# Designing a minibinder against bacterial initiation factor IF-3

A phenylalanine on a helix of the target, bacterial translation initiation factor IF-3, was the only aromatic residue in the binding site. Around it lay lysines and glutamates, a few strands and several loops. The binder had 70 residues and faced this surface with two helices. All structures and binding effects described here were computed, and none was measured.

Target sequence: MNHRTISKKFTRINEQIRFSPIRLLDEDGTMLGEMGNSEALALAKEKGLDLVEVSPNARPPICKILDYGQFKYQKAKEEQKQRKRQKKVDVKGIRISMRISGNDLDMKIKQAQKFLDKGHKVRIELVMRGREKAHGSLGYDLINKFAKSLGDDVKIEQRPKRERLGLGMVVCKKNN

Starting binder sequence: DEEKKEKKKLDKAMLNALIFEYAYAEDEYYPLVEDDDGGDPDNSEKIRELKDKLKELNEEMEEIIERLEQ

Backbone model:
Amino acid sequence: MNHRTISKKFTRINEQIRFSPIRLLDEDGTMLGEMGNSEALALAKEKGLDLVEVSPNARPPICKILDYGQFKYQKAKEEQKQRKRQKKVDVKGIRISMRISGNDLDMKIKQAQKFLDKGHKVRIELVMRGREKAHGSLGYDLINKFAKSLGDDVKIEQRPKRERLGLGMVVCKKNN
Amino acid sequence: DEEKKEKKKLDKAMLNALIFEYAYAEDEYYPLVEDDDGGDPDNSEKIRELKDKLKELNEEMEEIIERLEQ
């Protein structure tokens, strides 16, 4: 999958900041007060740094003097760290068919419970084929019954919804 | 004086953390909005959560800024 580096759609820096006045933070976080955008840019350039709009929805907008390259690097580094933490809490897939036997159903329930006990979320996929797609209410009944069988300490994060192969649903442990 | 100086230092550190947290939420929010066709209720829910988070973060930053302007 090609992954573009996404620059902020409305992150304005330097000459892109046209609103005046702005509230300016120095590079160490000292509030320098309100001033015109041109004055703020001159201060940033005098320090060899950038003027960056850090809170565009404030009025006046809040800007900070900082090294934008370093800011982007630190942001990307922290995003990578957060993605690693998210991988520890994974979403595990459990597939069931409309014709699943009672013994196979019990096995799938135990497997889903094991994933939930480890702190993972479970994506339940009910696969519907051919004429089974015409009996959607039966599919909803089955997937909901499966979810209820996982225990009282389980909540629905995503209600059952139609997907390409049938129905999909996400459950997890209750947060406390 | 010493107490006021220490509170400003804590506010500056908190503001810096909020600036980064706002930037992270934006990076997650805007690609979802750009790719959203309106047909995925999970995507719509995530967009709403991020929009609310951005609003909340902005309000926190403004509160700290007001304290620093004193």

The binder's first helix lay across the target's Phe71, while its second reached Arg23, Leu25 and Met31. Each candidate was made from the best design so far and compared with it.

## E34A and D40Q

The binder's Glu34, in the first helix, and Asp40, in a loop, had no steady contact with the target. After E34A and D40Q, the binder was predicted to hold on more loosely than the starting design. No reliable bound arrangement emerged, which the contacts did not explain. Both edits were dropped.

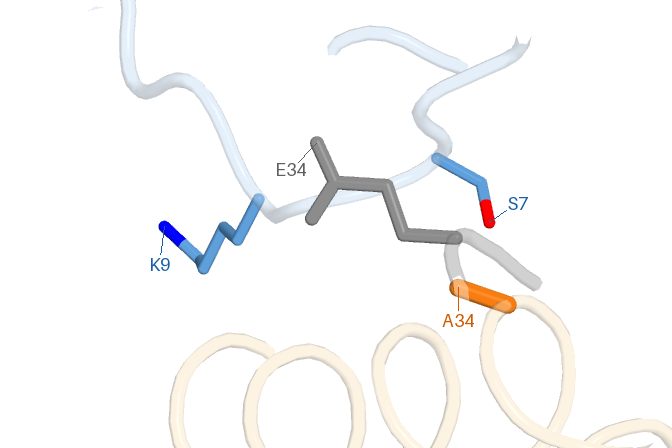
E34A near the target's Ser7 and Lys9, with the old side chain in gray, the new one in orange and target residues in blue. These views use one predicted model apiece and draw its polar contacts as dashes; the discussion ignores those that don't recur across predictions.

## K12E

Lys12, in the binder's first helix, rested against the target's Gly29 and Thr30 and hydrogen-bonded to the latter. For K12E, the predicted binding verdict was unfavorable. The candidate had no dependable pose, perhaps because glutamate cannot donate a hydrogen bond and brought negative charge toward a loop containing the target's Asp28. Lysine stayed.

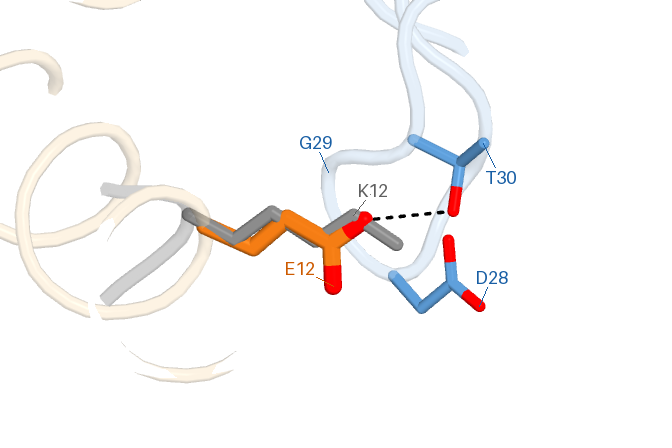
K12E beside the target's Asp28, Gly29 and Thr30.

## K51E and E66D

Neither Lys51 nor Glu66, both in the binder's second helix, touched the target consistently. Together, K51E and E66D shifted predicted binding favorably. Asp66 formed a salt bridge with the target's Arg23, while Glu51 made no lasting contact. The pose moved, and the binder's Asn16 lost its hydrogen bond to the target's Lys64. The new charge pair was a plausible cause, though neither edit was tested alone. Both were carried forward.

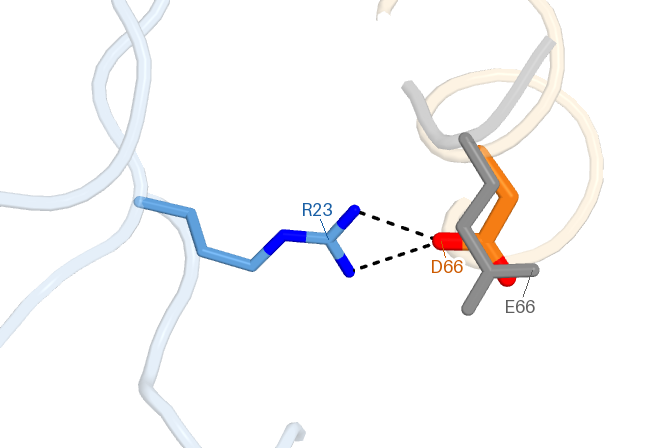
E66D with the target's Arg23.

## N58I

Asn58, in the binder's second helix, hydrogen-bonded to the target's Ser55 and to the backbone of Ala58, which it also leaned on. I'd call N58I a heavy loser for predicted binding. No convincing complex formed. Isoleucine may have been too bulky and greasy for a spot so close to the target's backbone, and it was rejected.

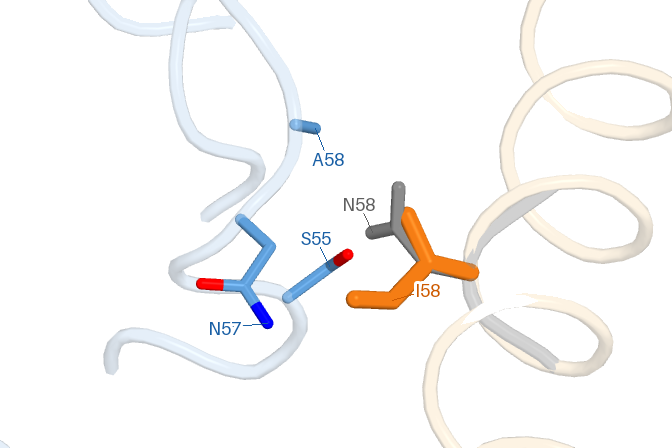
N58I, laid onto the earlier pose, with the target's Ser55, Asn57 and Ala58.

## F20L and D37E

The binder's Phe20, in the first helix, packed against the target's Phe71, Gln74 and Lys75, whereas Asp37, in the loop, had no regular partner. The binder was changed by F20L and D37E, with no net effect on computed binding. Leu20 kept Phe71 and Gln74, and Glu37 remained free. The pose shifted, and the binder's Tyr24 traded Lys75 for Glu79 and Gln82. Leucine apparently covered enough of the same surface, but the pair was not kept.

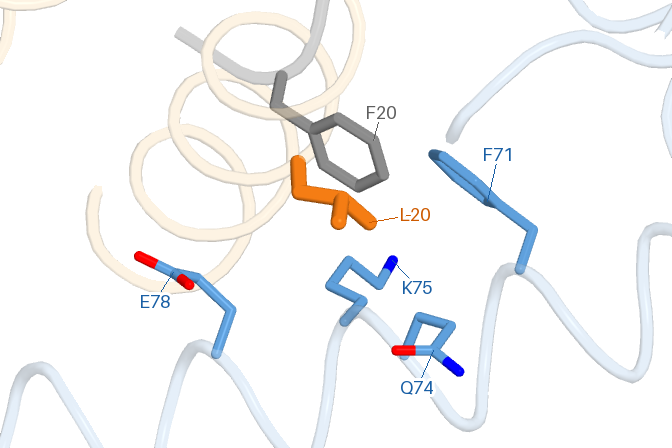
F20L among the target's Phe71, Gln74, Lys75 and Glu78.

## D27Y

Asp27, in the binder's first helix, formed a salt bridge with the target's Lys75 while sitting near the like-charged Glu79. Relative to the best design so far, D27Y made the predicted interaction far weaker. The candidate found no settled pose. Losing the bridge, adding a large ring, or both probably outweighed any relief from repulsion. Aspartate stayed.

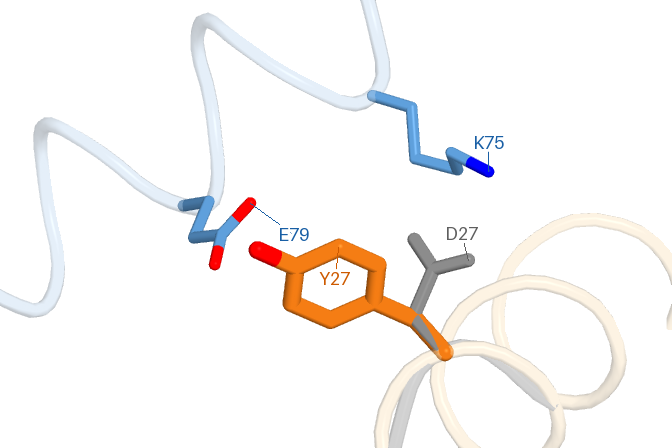
D27Y, laid onto the earlier pose, with the target's Lys75 and Glu79.

## Y24V

The binder's Tyr24, in the first helix, lay against the target's Lys75 and Glu78. After Y24V, the binder was expected to grip more tightly. Valine kept only the Glu78 contact, so added contacts did not explain the gain. A compact nonpolar group may simply have fitted better against the target's helix. The edit was carried forward.

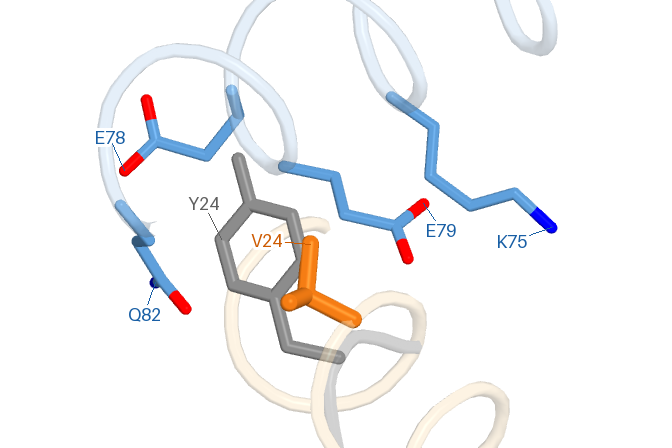
Y24V facing the target's Lys75, Glu78, Glu79 and Gln82.

## Y30Q and E69A

Tyr30, in the binder's first helix, touched the target's Lys8. Glu69, in the second, paired with Arg23 and rested on Met31. For Y30Q with E69A, the modelled binding verdict was neutral. Gln30 met Lys9 instead, Ala69 only grazed its former partners, and the binder's Ile65 lost contact with Arg23. Both positions seemed tolerant, although opposite effects could have cancelled. Neither edit was kept.

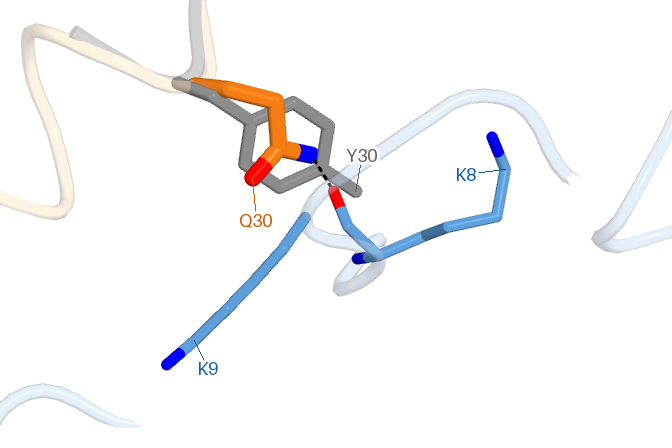
Y30Q near the target's Lys8 and Lys9, with the old binder laid onto the new pose.

## I19A and E69R

Ile19, in the binder's first helix, packed on the target's Val54 and Phe71, while Glu69 still met Arg23 and Met31. Placed in the best design so far, I19A and E69R shifted predicted binding sharply for the worse. No trustworthy pose remained. Alanine may have left a hydrophobic gap, and arginine may have repelled Arg23, but the two effects could not be separated. Both edits were discarded.

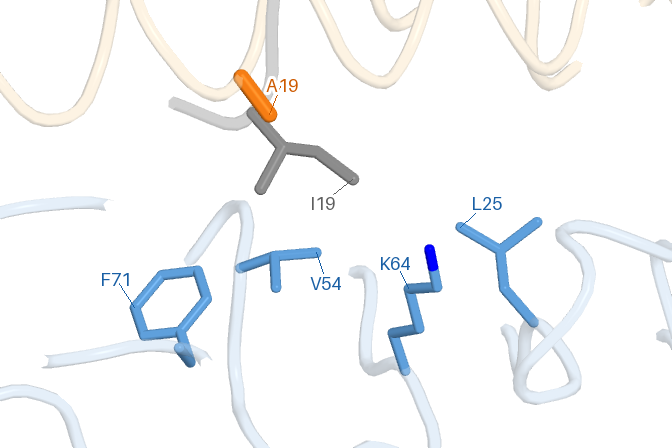
I19A, laid onto the earlier pose, with the target's Leu25, Val54, Lys64 and Phe71.

## Y30F

The binder's Tyr30 lay against the target's Lys8, and Y30F removed only its hydroxyl. I'd call this edit neutral for predicted binding. Phe30 touched Ile6 as well as Lys8, and the binder's Glu26 gained a salt bridge with Lys8. Contacts with this end of the target seemed to count for little, so tyrosine stayed.

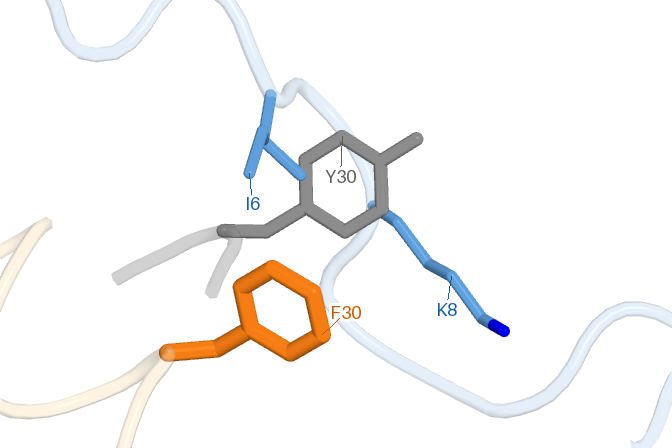
Y30F beside the target's Ile6 and Lys8.

## D66P

Asp66, in the binder's second helix, was paired with the target's Arg23. The change D66P impaired computed binding. Proline had no steady partner. Elsewhere, the binder's Phe20 lost the target's Phe71 and its Glu62 lost Ala58, although Asn16 regained Lys64 and Asp27 met Glu79. Proline lacks both a charge and a backbone NH, so it probably disturbed the helix besides removing the bridge. It was rejected.

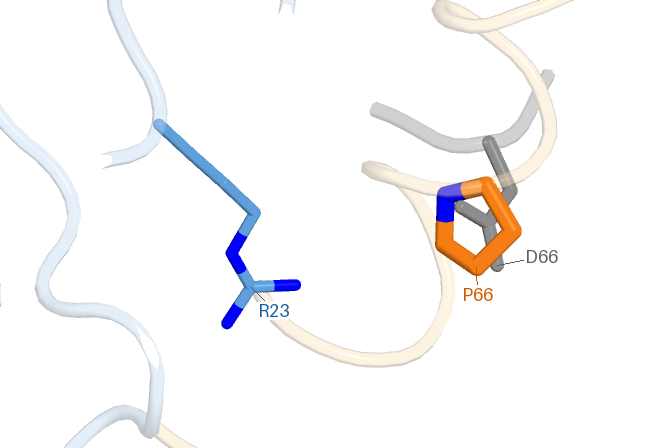
D66P with the target's Arg23.

## M61Q

Met61, in the binder's second helix, rested on the target's Ser55. M61Q made the predicted interaction weaker. Glutamine hydrogen-bonded to Ser55, and the binder's Asn16 bonded to Lys64, but its Ile65 lost Arg23. A new hydrogen bond must repay the cost of shedding water, and nonpolar packing may have been worth more here. Methionine stayed.

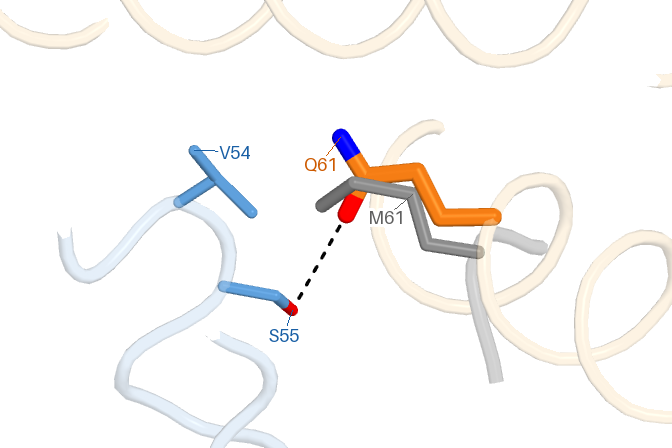
M61Q next to the target's Val54 and Ser55.

## V24T

The binder's Val24 touched the target's Glu78. After V24T, which swapped a methyl for a hydroxyl, the binder was predicted to hold on more loosely. Threonine packed on Glu79 instead. Since the two side chains have nearly the same shape, the position seemed to prefer nonpolar character as well as small size. Valine was retained.

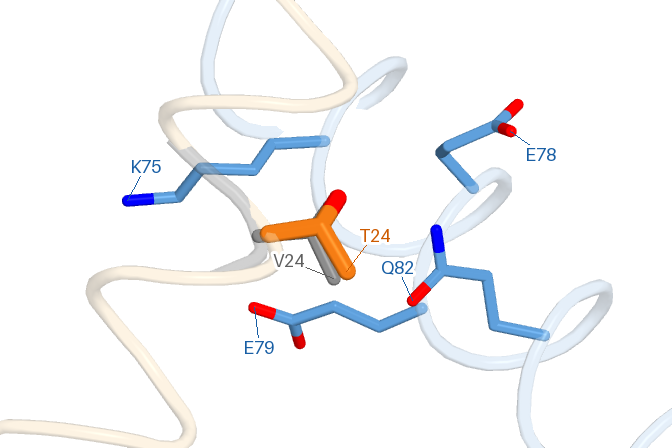
V24T with the target's Lys75, Glu78, Glu79 and Gln82, the old binder laid onto the new pose.

## E62T

Glu62, in the binder's second helix, packed on the target's Ala58 and hydrogen-bonded to the backbone of Arg59. For E62T, the computed binding verdict was neutral. Threonine only brushed the target's Arg23, Ala58 and Ile62, and the binder's Ile65 lost Arg23. The glutamate's contacts apparently contributed little, but with nothing gained the edit was left out.

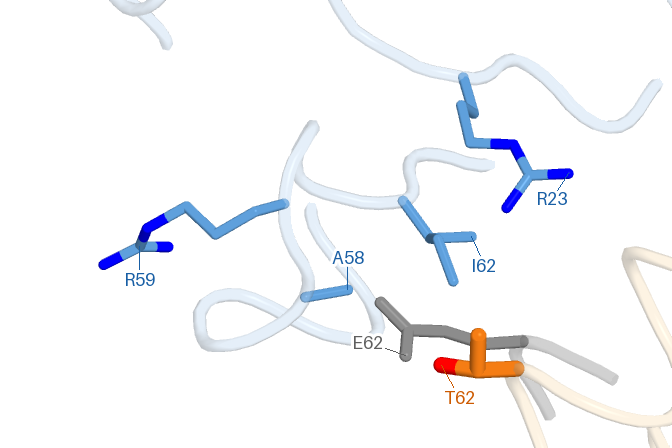
E62T near the target's Arg23, Ala58, Arg59 and Ile62.

## N58T

The binder's Asn58 touched the target's Asn57 and Ala58 and hydrogen-bonded to Ser55 and the Ala58 backbone. N58T shifted predicted binding favorably. Threonine rested on Ala58 without either hydrogen bond, so those bonds were evidently dispensable. Set beside the isoleucine result, this suggested that a small, partly polar side chain suited the spot. The edit was carried forward.

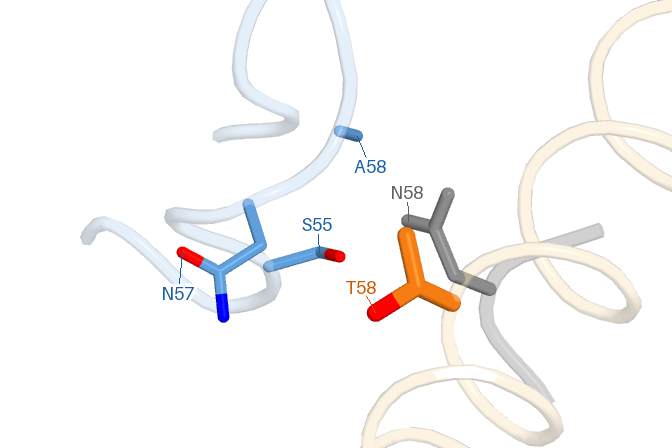
N58T with the target's Ser55, Asn57 and Ala58.

## E69A

The binder's Glu69 bridged to the target's Arg23 and lay on Met31. I'd call E69A, now made alone, neutral for modelled binding. Alanine hardly reached either residue. The bridge may have been redundant because the binder's Asp66 also paired with Arg23. Glutamate stayed.

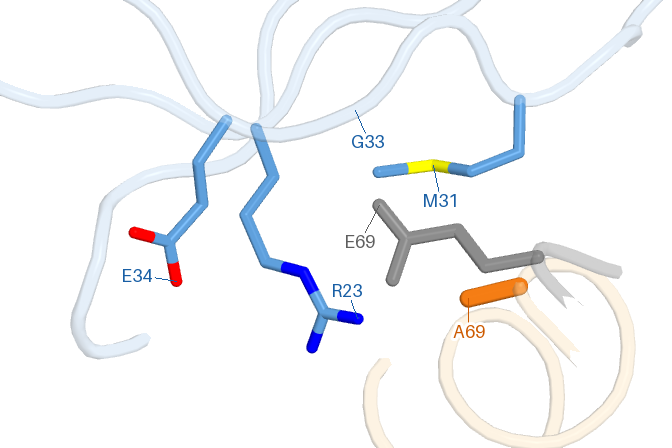
E69A near the target's Arg23, Met31, Gly33 and Glu34.

## I65E and D66E

In the binder's second helix, Ile65 packed on the target's Arg23, Met31 and Ile62, and Asp66 paired with Arg23. The binder was changed by I65E and D66E, and severe impairment of predicted binding followed. No credible pose was found. Glu66 had been tolerated in the starting design, so a charge pressed into the hydrophobic patch at position 65 was the likelier cause, though it was not isolated. Both edits were dropped.

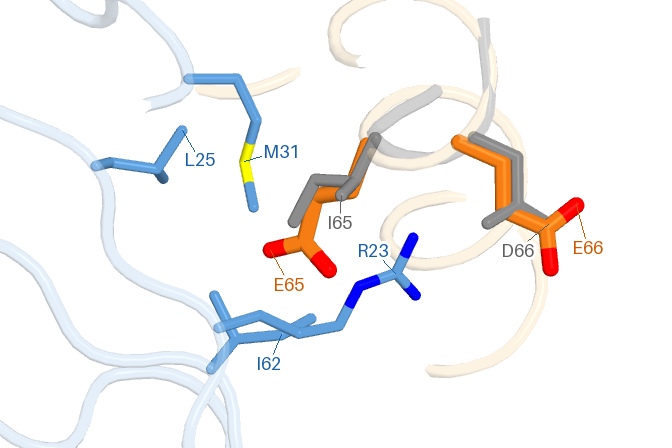
I65E and D66E, laid onto the earlier pose, with the target's Arg23, Leu25, Met31 and Ile62.

## L15M

Leu15, in the binder's first helix, touched the target's Leu25. Relative to the best design so far, L15M made the predicted interaction stronger. Methionine kept Leu25 and also reached the target's Ile62, probably because its longer, flexible chain could follow the hydrophobic surface further. The edit was kept.

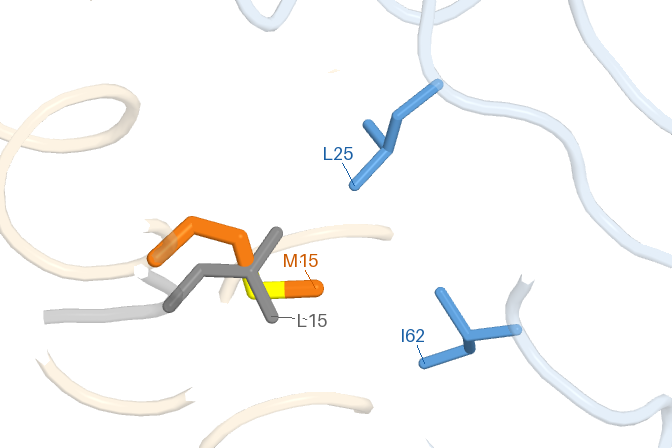
L15M against the target's Leu25 and Ile62.

## The resulting design

The best design overall carried L15M, Y24V, K51E, N58T and E66D. It was predicted to bind far better than the starting design, with a confidently modelled interface.

Final binder sequence: DEEKKEKKKLDKAMMNALIFEYAVAEDEYYPLVEDDDGGDPDNSEKIRELEDKLKELTEEMEEIIDRLEQ

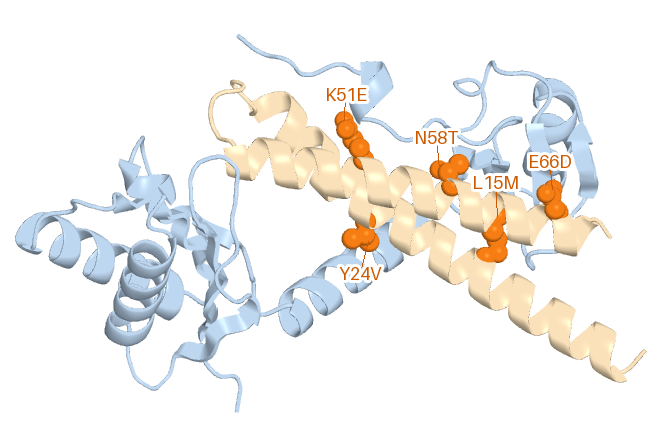
The final complex, with the target in pale blue, the binder in pale orange and side chains that differ from the start as orange spheres.

## What this target wants from a binder

The predictions favored a nonpolar center. The binder's Met15 and Ile65 shared the target's Leu25 and Ile62, while Ile19, Phe20 and Ala23 gathered around Phe71. The evidence for Ile19 and Ile65 came from paired edits, and Ala23 was never varied. Methionine was preferred to glutamine at binder position 61, compact nonpolar valine at 24, and small threonine at 58.

Around that center, the predictions favored particular polar partners: the binder's Lys12 for the target's Thr30, Asp27 for Lys75, and probably Asp66 for Arg23. Binder positions 30, 62 and 69 accepted the uncharged replacements tried.

The computed results argued against glutamate at binder position 12, tyrosine at 27, isoleucine at 58, proline at 66, and polar replacements at 24 and 61. Less certainly, they warned against shrinking 19, charging 65 or placing arginine at 69. Overall, side chains of the right size and polarity were favored over merely adding contacts or hydrogen bonds.